The target is ribosome-binding factor A from an unclassified deltaproteobacterium: MSRNLPYNRADRIAQQIYQVAASFIYEDTDDERLIGIQITRAAMTNDLSIARIYFYLDGGKDKQEAAKHALEAKRSGLKHKIGQELLLKIMPRIDFFLDEGVENAERIEEILKNLKSEV

The starting nanobody, numbered sequentially along its chain: QVQLQESGGGLVQPGGSLRLSCAASGFTFSTSNMRWYRQAPGEEREFVAFILAFGGGTNYADSVKGRFTISRDNGKNTLYLQMNSLKPEDTAVYFCVATLFGTRDSWGQGTQVTVSS

The two are predicted to dock like this:
Amino acid sequence: MSRNLPYNRADRIAQQIYQVAASFIYEDTDDERLIGIQITRAAMTNDLSIARIYFYLDGGKDKQEAAKHALEAKRSGLKHKIGQELLLKIMPRIDFFLDEGVENAERIEEILKNLKSEV
Amino acid sequence: QVQLQESGGGLVQPGGSLRLSCAASGFTFSTSNMRWYRQAPGEEREFVAFILAFGGGTNYADSVKGRFTISRDNGKNTLYLQMNSLKPEDTAVYFCVATLFGTRDSWGQGTQVTVSS
């Protein structure tokens, strides 16, 4: 059983990135590959260097992969919007992932910690 | 304060059915993405299904596809899991999980499902 944990700065920034990403994708509707997409989660390393943004789009793996490529093509625009709306010392690397549900929040945090430690 | 209370678990024979409910309060249920996880004794927690807010879709673990159906009633702040064609390997504690603010998971206490001859 998980209990509510104290927010830290990475969690607060991840929530802000989640909101900016959701708003950005909702307002940018010129790519048919993104119709119906939702941003479902964001997670961030404690040093604020890496943000993982999760999305979901119904309709099968081929459609989901096309949506991922469309998101990746918009990465620079999203970083620009994040920079306008947030006061960050360093812009994080932004990575997009399909929300497959297989990973829980505990595993996501562990994956991010392990990636940081291996650097 | 976020509260998630699962119910509807019990003992059932193989091939039987159960419907789990999760009553939610302390957050805006209708805009929250919701999940079911399960945990058998000695095992790690395992994803079962999710249902996105705003009609964004559902997804299932391969082991339950075609047998389980996740649903929600935003008017009653309740998440459901209809479990059909139950097998002994479905025996576990089932947890309702809410993802808050796109970043934090809040977990219920769990309800036991036991599938045995």

Every structure and binding outcome here comes from computation, not measurement.

Do the CDR3 substitutions Thr99 to Ile, Phe101 to Leu and Gly102 to Tyr give the target a stronger partner than the starting template? Thr99 hydrogen-bonds to target Arg41, Phe101 rests on target Gln15, and Gly102 pairs backbones with target Ala42.

No, a far weaker one is predicted, with no reliable pose. Losing the threonine hydroxyl or crowding the backbone pairing could be responsible.

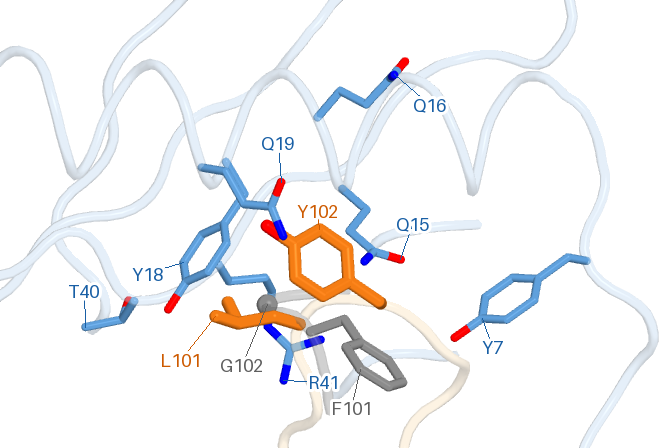
Gly102 to Tyr and Phe101 to Leu are overlaid on the template pose near target Gln15 and Tyr18, with old side chains gray, new ones orange and target residues blue. Dashes in these pictures mark polar contacts in a single prediction; only those that persist from model to model count as bonds in the text.

How do Arg35 to Tyr, Thr99 to Asp and Asp105 to Ser rate for affinity? Arg35 in CDR1 forms a salt bridge with target Asp99, while CDR3's Thr99 and Asp105 hold target Arg41 by a hydrogen bond and a salt bridge.

Strongly negative, by prediction. The variant docks uncertainly, perhaps because both salt bridges lose their binder charge.

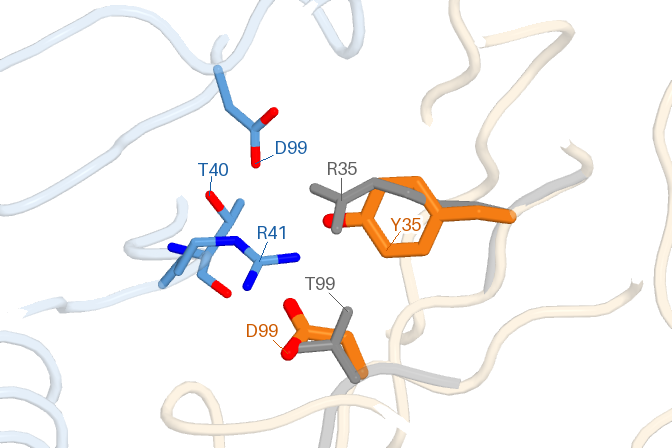
Thr99 to Asp and Arg35 to Tyr are overlaid on the template pose near target Arg41 and Asp99.

Would Phe101 to Arg, Thr103 to Ala and Asp105 to Asn tighten or loosen the grip? In CDR3, Phe101 touches target Gln15, Thr103 lies on target Ala14 and Gln15, and Asp105 pairs with target Arg41.

Loosen it greatly, the prediction says, and no dependable pose emerges. Trading an acid for a neutral amide beside that arginine is one plausible cost.

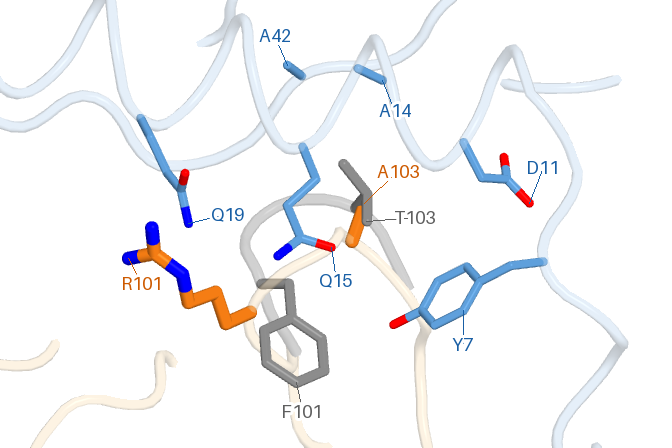
Thr103 to Ala and Phe101 to Arg are overlaid on the template pose near target Ala14 and Gln15.

Will the target be bound less tightly after Gly55 to Asp? This CDR2 glycine has no lasting contact with the target.

Yes, much less tightly in the model, which cannot place the variant with confidence. Contacts do not explain the loss.

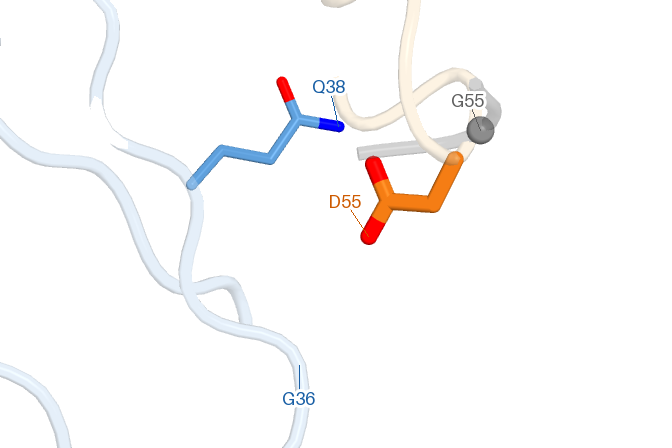
Gly55 to Asp is overlaid on the template pose near target Gly36 and Gln38.

Is Phe54 to Arg predicted to strengthen or weaken binding? Phe54 in CDR2 only grazes target Gln38.

Predicted to strengthen it, so this variant becomes the template. Arg54 lies against target Gln38 and hydrogen-bonds to it through backbone. Binder Asn33 also bonds to that glutamine, and binder Tyr37 to the backbone of target Val102. A flexible, polar side chain probably suits this spot better than an underused aromatic ring.

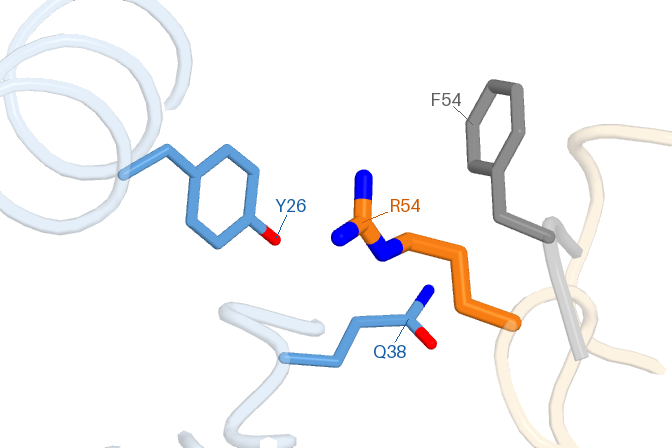
Phe54 to Arg is shown with target Tyr26 and Gln38.

Are Gly57 to Thr, Thr103 to Phe and Arg104 to Trp together enhancing, neutral or detrimental? Gly57 in CDR2 brushes target Asp58. In CDR3, Thr103 sits on target Ala14 and Gln15, and Arg104 touches target Tyr7 and pairs with target Asp11.

Strongly detrimental to computed affinity. Thr57 gains contacts with target Gln38 and Tyr56, and Phe103 spreads to target Tyr7 and Asp11. Trp104, however, merely leans on that aspartate, and the lost salt bridge may be part of the cost.

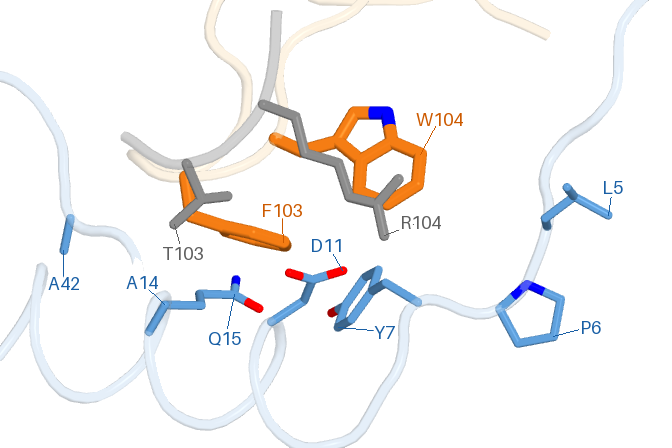
Thr103 to Phe and Arg104 to Trp are shown with target Tyr7, Asp11, Ala14 and Gln15.

Does Thr103 to Phe alone make a stronger partner? The threonine lies on the target helix at Ala14 and Gln15.

No, a much weaker one is expected. Phe103 touches target Tyr7, Asp11 and Gln15 and bonds through its backbone to target Arg41, but leaves target Ala14. A close fit by a small side chain seems to matter more than reach, which could also account for the previous round.

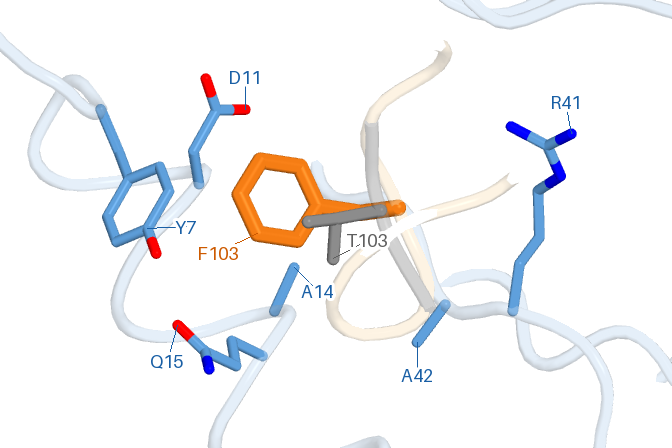
Thr103 to Phe is shown with target Tyr7, Asp11, Ala14, Gln15 and Arg41.

Are Gly55 to Asp, Gly57 to Thr and Phe101 to Gly positive, negative or null for affinity? In CDR2, Gly55 has no steady partner and Gly57 skims target Asp58, while CDR3's Phe101 rests on target Gln15.

Positive, by prediction, and all three enter the template. Asp55 and Thr57 both hydrogen-bond to target Gln38, replacing binder Asn33 there. Thr57 also presses on target Tyr56, which gains a hydrogen bond from binder Asn59, while Gly101 hardly touches the target. The polar network may explain the gain, but no substitution can be credited alone. Asp55 fared badly on the starting design, so its surroundings evidently matter.

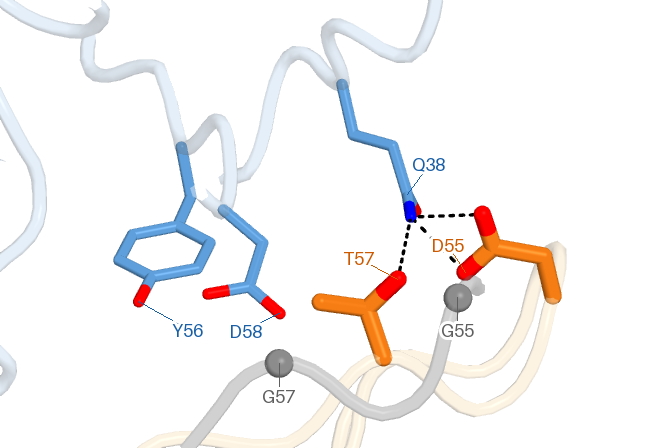
Gly57 to Thr and Gly55 to Asp are shown with target Gln38, Tyr56 and Asp58.

Would Arg35 to Tyr by itself tighten or loosen the grip? This CDR1 arginine pairs with target Asp99 but also lies near the like charge of target Arg41.

Loosen it sharply, in the model. Tyr35 hydrogen-bonds to target Asp99, and binder Arg104 loses its salt bridge to target Asp11. The charge pair at position 35 appears to be worth more than relief from the nearby repulsion.

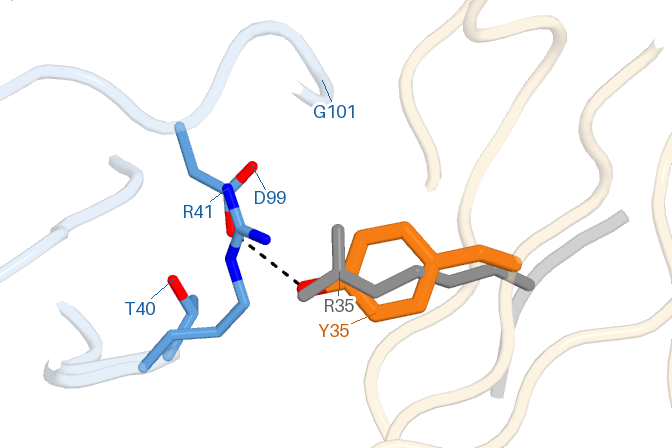
Arg35 to Tyr is shown with target Arg41 and Asp99.

Will binding be less tight after Leu52 to Ala, Thr103 to Asn and Asp105 to Tyr? Leu52 in CDR2 covers target Gln38, Thr40 and Tyr56. In CDR3, Thr103 now hydrogen-bonds to target Gln15, and Asp105 holds target Arg41 and Ala105.

Yes, far less tight by prediction, with no trustworthy pose. Removing both a hydrophobic contact and a salt bridge is probably too much.

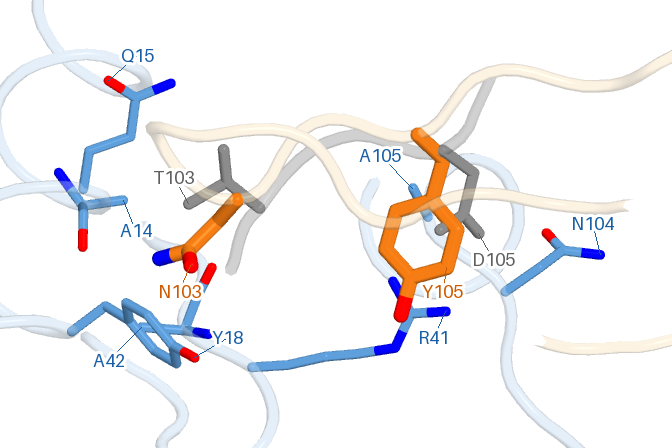
Asp105 to Tyr and Thr103 to Asn are overlaid on the template pose near target Gln15, Arg41 and Ala105.

Are Asn59 to Tyr, Thr103 to Met and Asp105 to Trp predicted to strengthen or weaken binding? Asn59 in CDR2 hydrogen-bonds to target Tyr56, while CDR3's Thr103 and Asp105 engage target Gln15 and Arg41 respectively.

Predicted to weaken it severely, leaving the pose unresolved. Three compact polar groups give way to bulky ones, which likely cannot reproduce their bonds.

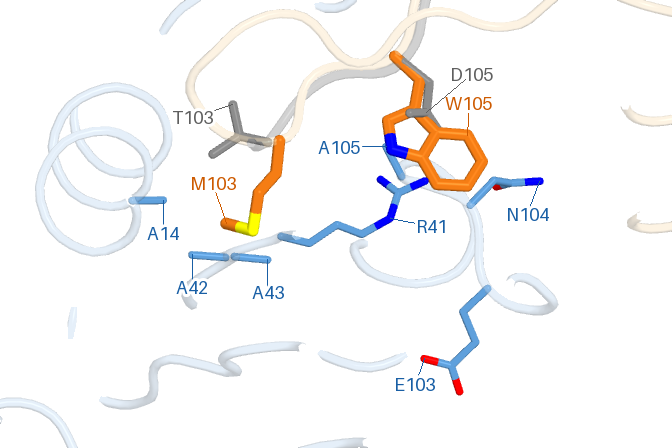
Thr103 to Met and Asp105 to Trp are overlaid on the template pose near target Ala14, Arg41 and Ala105.

Is Asn59 to Leu enhancing, neutral or detrimental? The CDR2 asparagine both touches and hydrogen-bonds to target Tyr56.

Highly detrimental to predicted affinity, and docking becomes uncertain. Leucine is similar in size but has no polar tip, which suggests that the amide is what counts.

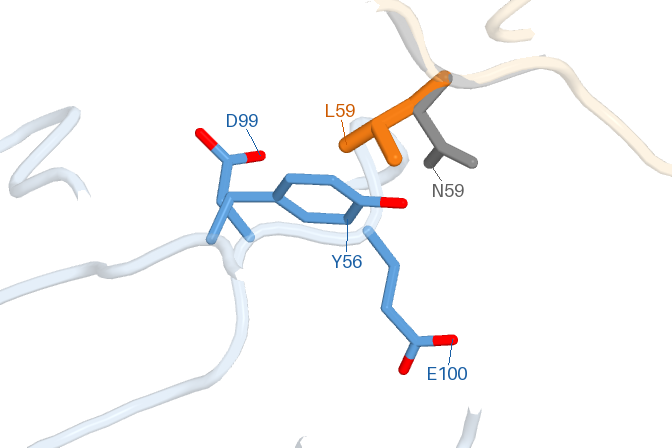
Asn59 to Leu is overlaid on the template pose near target Tyr56, Asp99 and Glu100.

Do Phe50 to Lys, Asn59 to Val and Thr103 to Glu give the target a stronger partner? In CDR2, Phe50 lies against target Tyr56, Asp99 and Gly101, and Asn59 bonds to the same tyrosine. CDR3's Thr103 meets target Ala14 and Gln15.

No, a far weaker one is computed, in a different pose. Lys50 pairs with target Glu106, Val59 just reaches target Asp58, and Glu103 has no stable contact. The new salt bridge apparently cannot replace the original packing and hydrogen bonds.

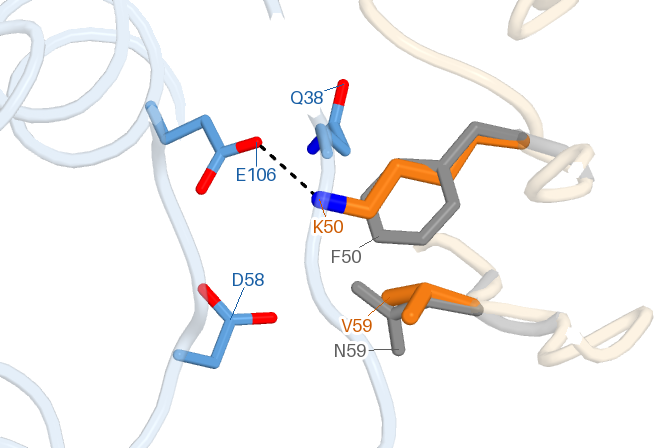
Phe50 to Lys and Asn59 to Val are shown near target Asp58 and Glu106, with the old binder laid onto the new pose.

How does Arg104 to Lys rate for affinity? This CDR3 arginine touches target Pro6 and Tyr7, hydrogen-bonds to the proline's backbone and pairs with target Asp11.

Null, most likely: predicted binding is about equal, and the template keeps arginine. Lys104 loses target Pro6, retains target Tyr7 and Asp11, and adds a salt bridge to target Glu109. A long, positive side chain seems to be the main need.

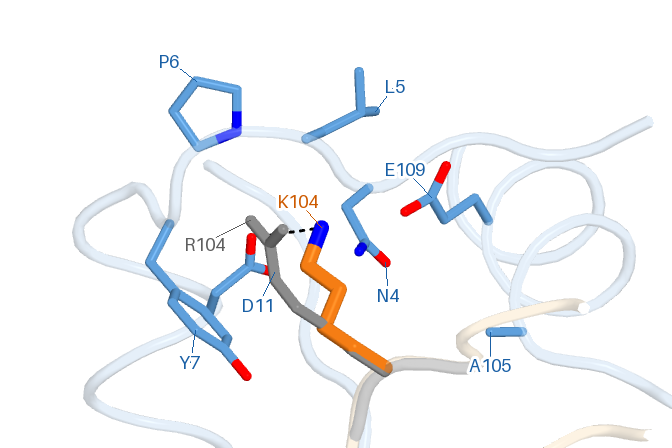
Arg104 to Lys is shown with target Pro6, Tyr7, Asp11 and Glu109.

Would Phe50 to Glu, Asp55 to Ser and Gly102 to Leu tighten or loosen the grip? In CDR2, Phe50 contacts target Tyr56, Asp99 and Gly101, and Asp55 bonds to target Gln38. CDR3's Gly102 pairs backbones with target Ala42.

Loosen it drastically, by prediction, with no convincing pose. An acid placed beside target Asp99 is one suspect among the three.

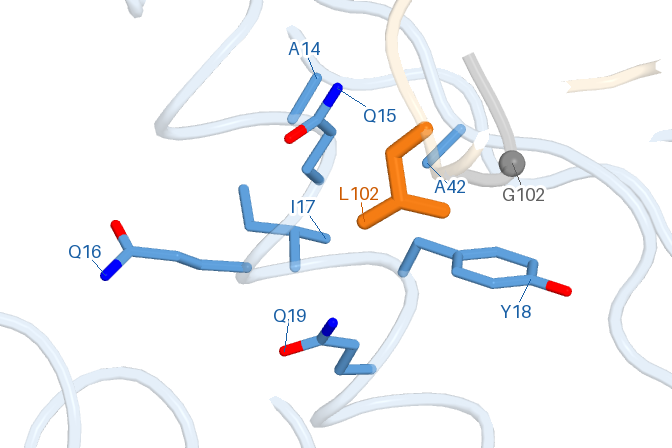
Gly102 to Leu is overlaid on the template pose near target Gln15, Tyr18 and Ala42.

Will the target be held less tightly after Leu52 to Met, Asp55 to Ser and Ser106 to Thr? In CDR2, Leu52 covers target Gln38, Thr40 and Tyr56, and Asp55 bonds to that glutamine. Ser106 in CDR3 has no regular contact.

Yes, much less tightly, the model suggests. Met52 keeps leucine's partners and Thr106 grazes target Ser2, but Ser55 loses the hydrogen bond. Binder Phe50 also leaves target Tyr56, and binder Asn59 stops bonding to it. These subtle changes may unsettle the whole CDR2 network.

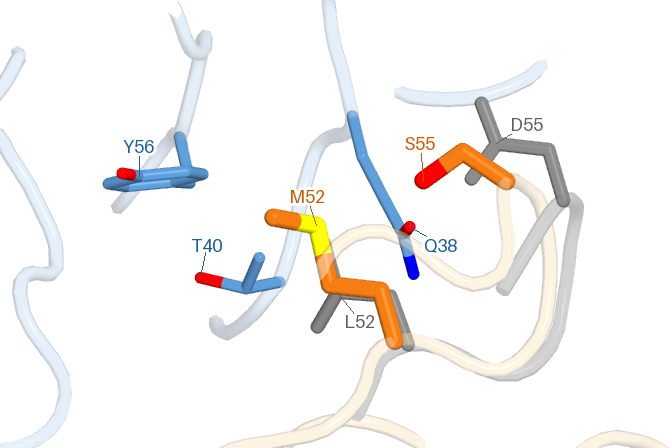
Leu52 to Met and Asp55 to Ser are shown with target Gln38, Thr40 and Tyr56.

Are Thr57 to Gly, Thr99 to Asn and Gly101 to Phe predicted to strengthen or weaken binding? Thr57 in CDR2 engages target Gln38 and Tyr56. In CDR3, Thr99 leans on target Arg41, and Gly101 skims target Gln15 and Tyr18.

Predicted to weaken it greatly, with no settled pose. Two reversions leave Asp55 without the substitutions it arrived with, echoing round four, though Asn99 could also contribute.

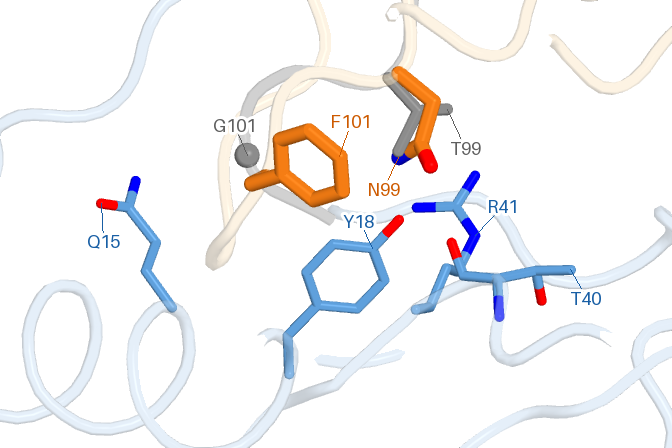
Gly101 to Phe and Thr99 to Asn are overlaid on the template pose near target Gln15, Tyr18 and Arg41.

Are Arg54 to Val, Thr99 to Leu and Thr103 to Leu enhancing, neutral or detrimental? CDR2's Arg54 now rests on target Tyr26. In CDR3, Thr99 touches target Arg41, and Thr103 touches target Ala14 and bonds to target Gln15.

Strongly detrimental to modelled affinity. Val54 moves to target Gln38, Leu99 stays on target Arg41, and Leu103 touches only target Gln15, without a hydrogen bond. Binder Gly102 loses its backbone pairing with target Ala42, so the larger leucines may be displacing the loop.

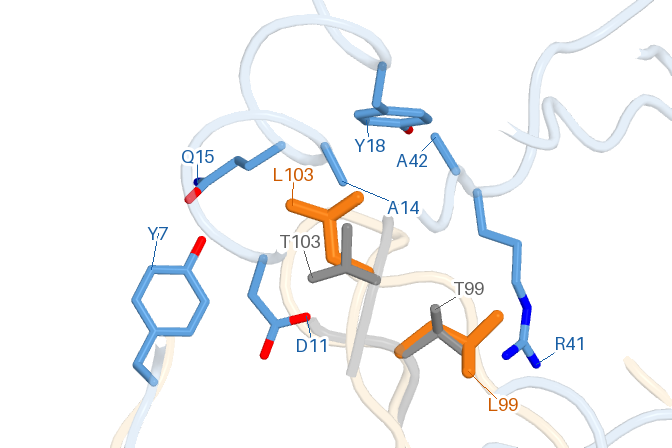
Thr103 to Leu and Thr99 to Leu are shown with target Ala14, Gln15, Arg41 and Ala42.

Do Arg54 to Lys, Gly101 to Val and Gly102 to Tyr make a stronger partner? CDR2's Arg54 lies on target Tyr26. In CDR3, Gly101 brushes target Gln15 and Tyr18, and Gly102 bonds to the backbone of target Ala42.

No, a much weaker one is predicted. Lys54 touches target Gln38, Val101 meets target Tyr7 and Gln15, and Tyr102 reaches target Tyr18 while keeping the backbone bond. Yet the pose shifts and binder Asp105 loses target Ala105, possibly to make room for the added bulk.

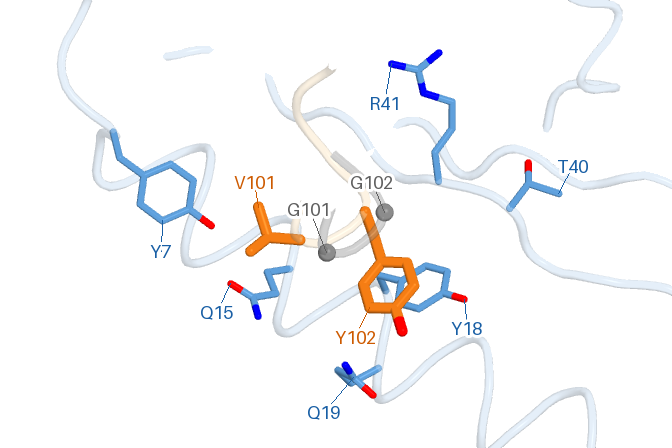
Gly102 to Tyr and Gly101 to Val are shown with target Tyr7, Gln15 and Tyr18.

The best design is the template from round eight, carrying Phe54 to Arg, Gly55 to Asp, Gly57 to Thr and Phe101 to Gly. It has a confidently modelled interface and is predicted to bind far better than the start: QVQLQESGGGLVQPGGSLRLSCAASGFTFSTSNMRWYRQAPGEEREFVAFILARDGTTNYADSVKGRFTISRDNGKNTLYLQMNSLKPEDTAVYFCVATLGGTRDSWGQGTQVTVSS

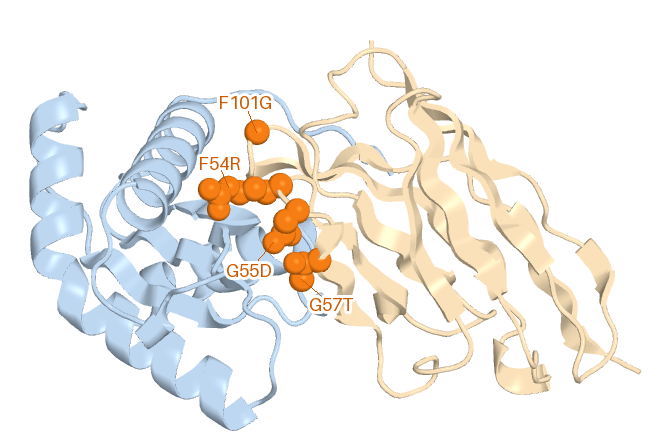
The final complex has the target in pale blue, the binder in pale orange and the substituted side chains as orange spheres.

So what does this target want from a binder? Around target Gln38 and Tyr56, the predictions favor hydrophobic packing from binder Phe50 and Leu52, with hydrogen bonds from binder Asp55, Thr57 and Asn59. Arginine is favored over phenylalanine at binder position 54, near target Tyr26. They also favor matched charges: binder Arg35 with target Asp99, binder Asp105 with target Arg41, and arginine or lysine at binder position 104 with target Asp11.

In CDR3 they favor compact residues, with Thr99 on target Arg41, Gly102 pairing with target Ala42, and Thr103 on target Ala14 and Gln15. The clearest things to avoid are tyrosine at binder position 35, leucine at 59 and phenylalanine at 103, each tested alone, as well as introducing Asp55 by itself into the starting design. Bulk at binder positions 102 and 105 also looks unfavorable, though it was tried only in combinations.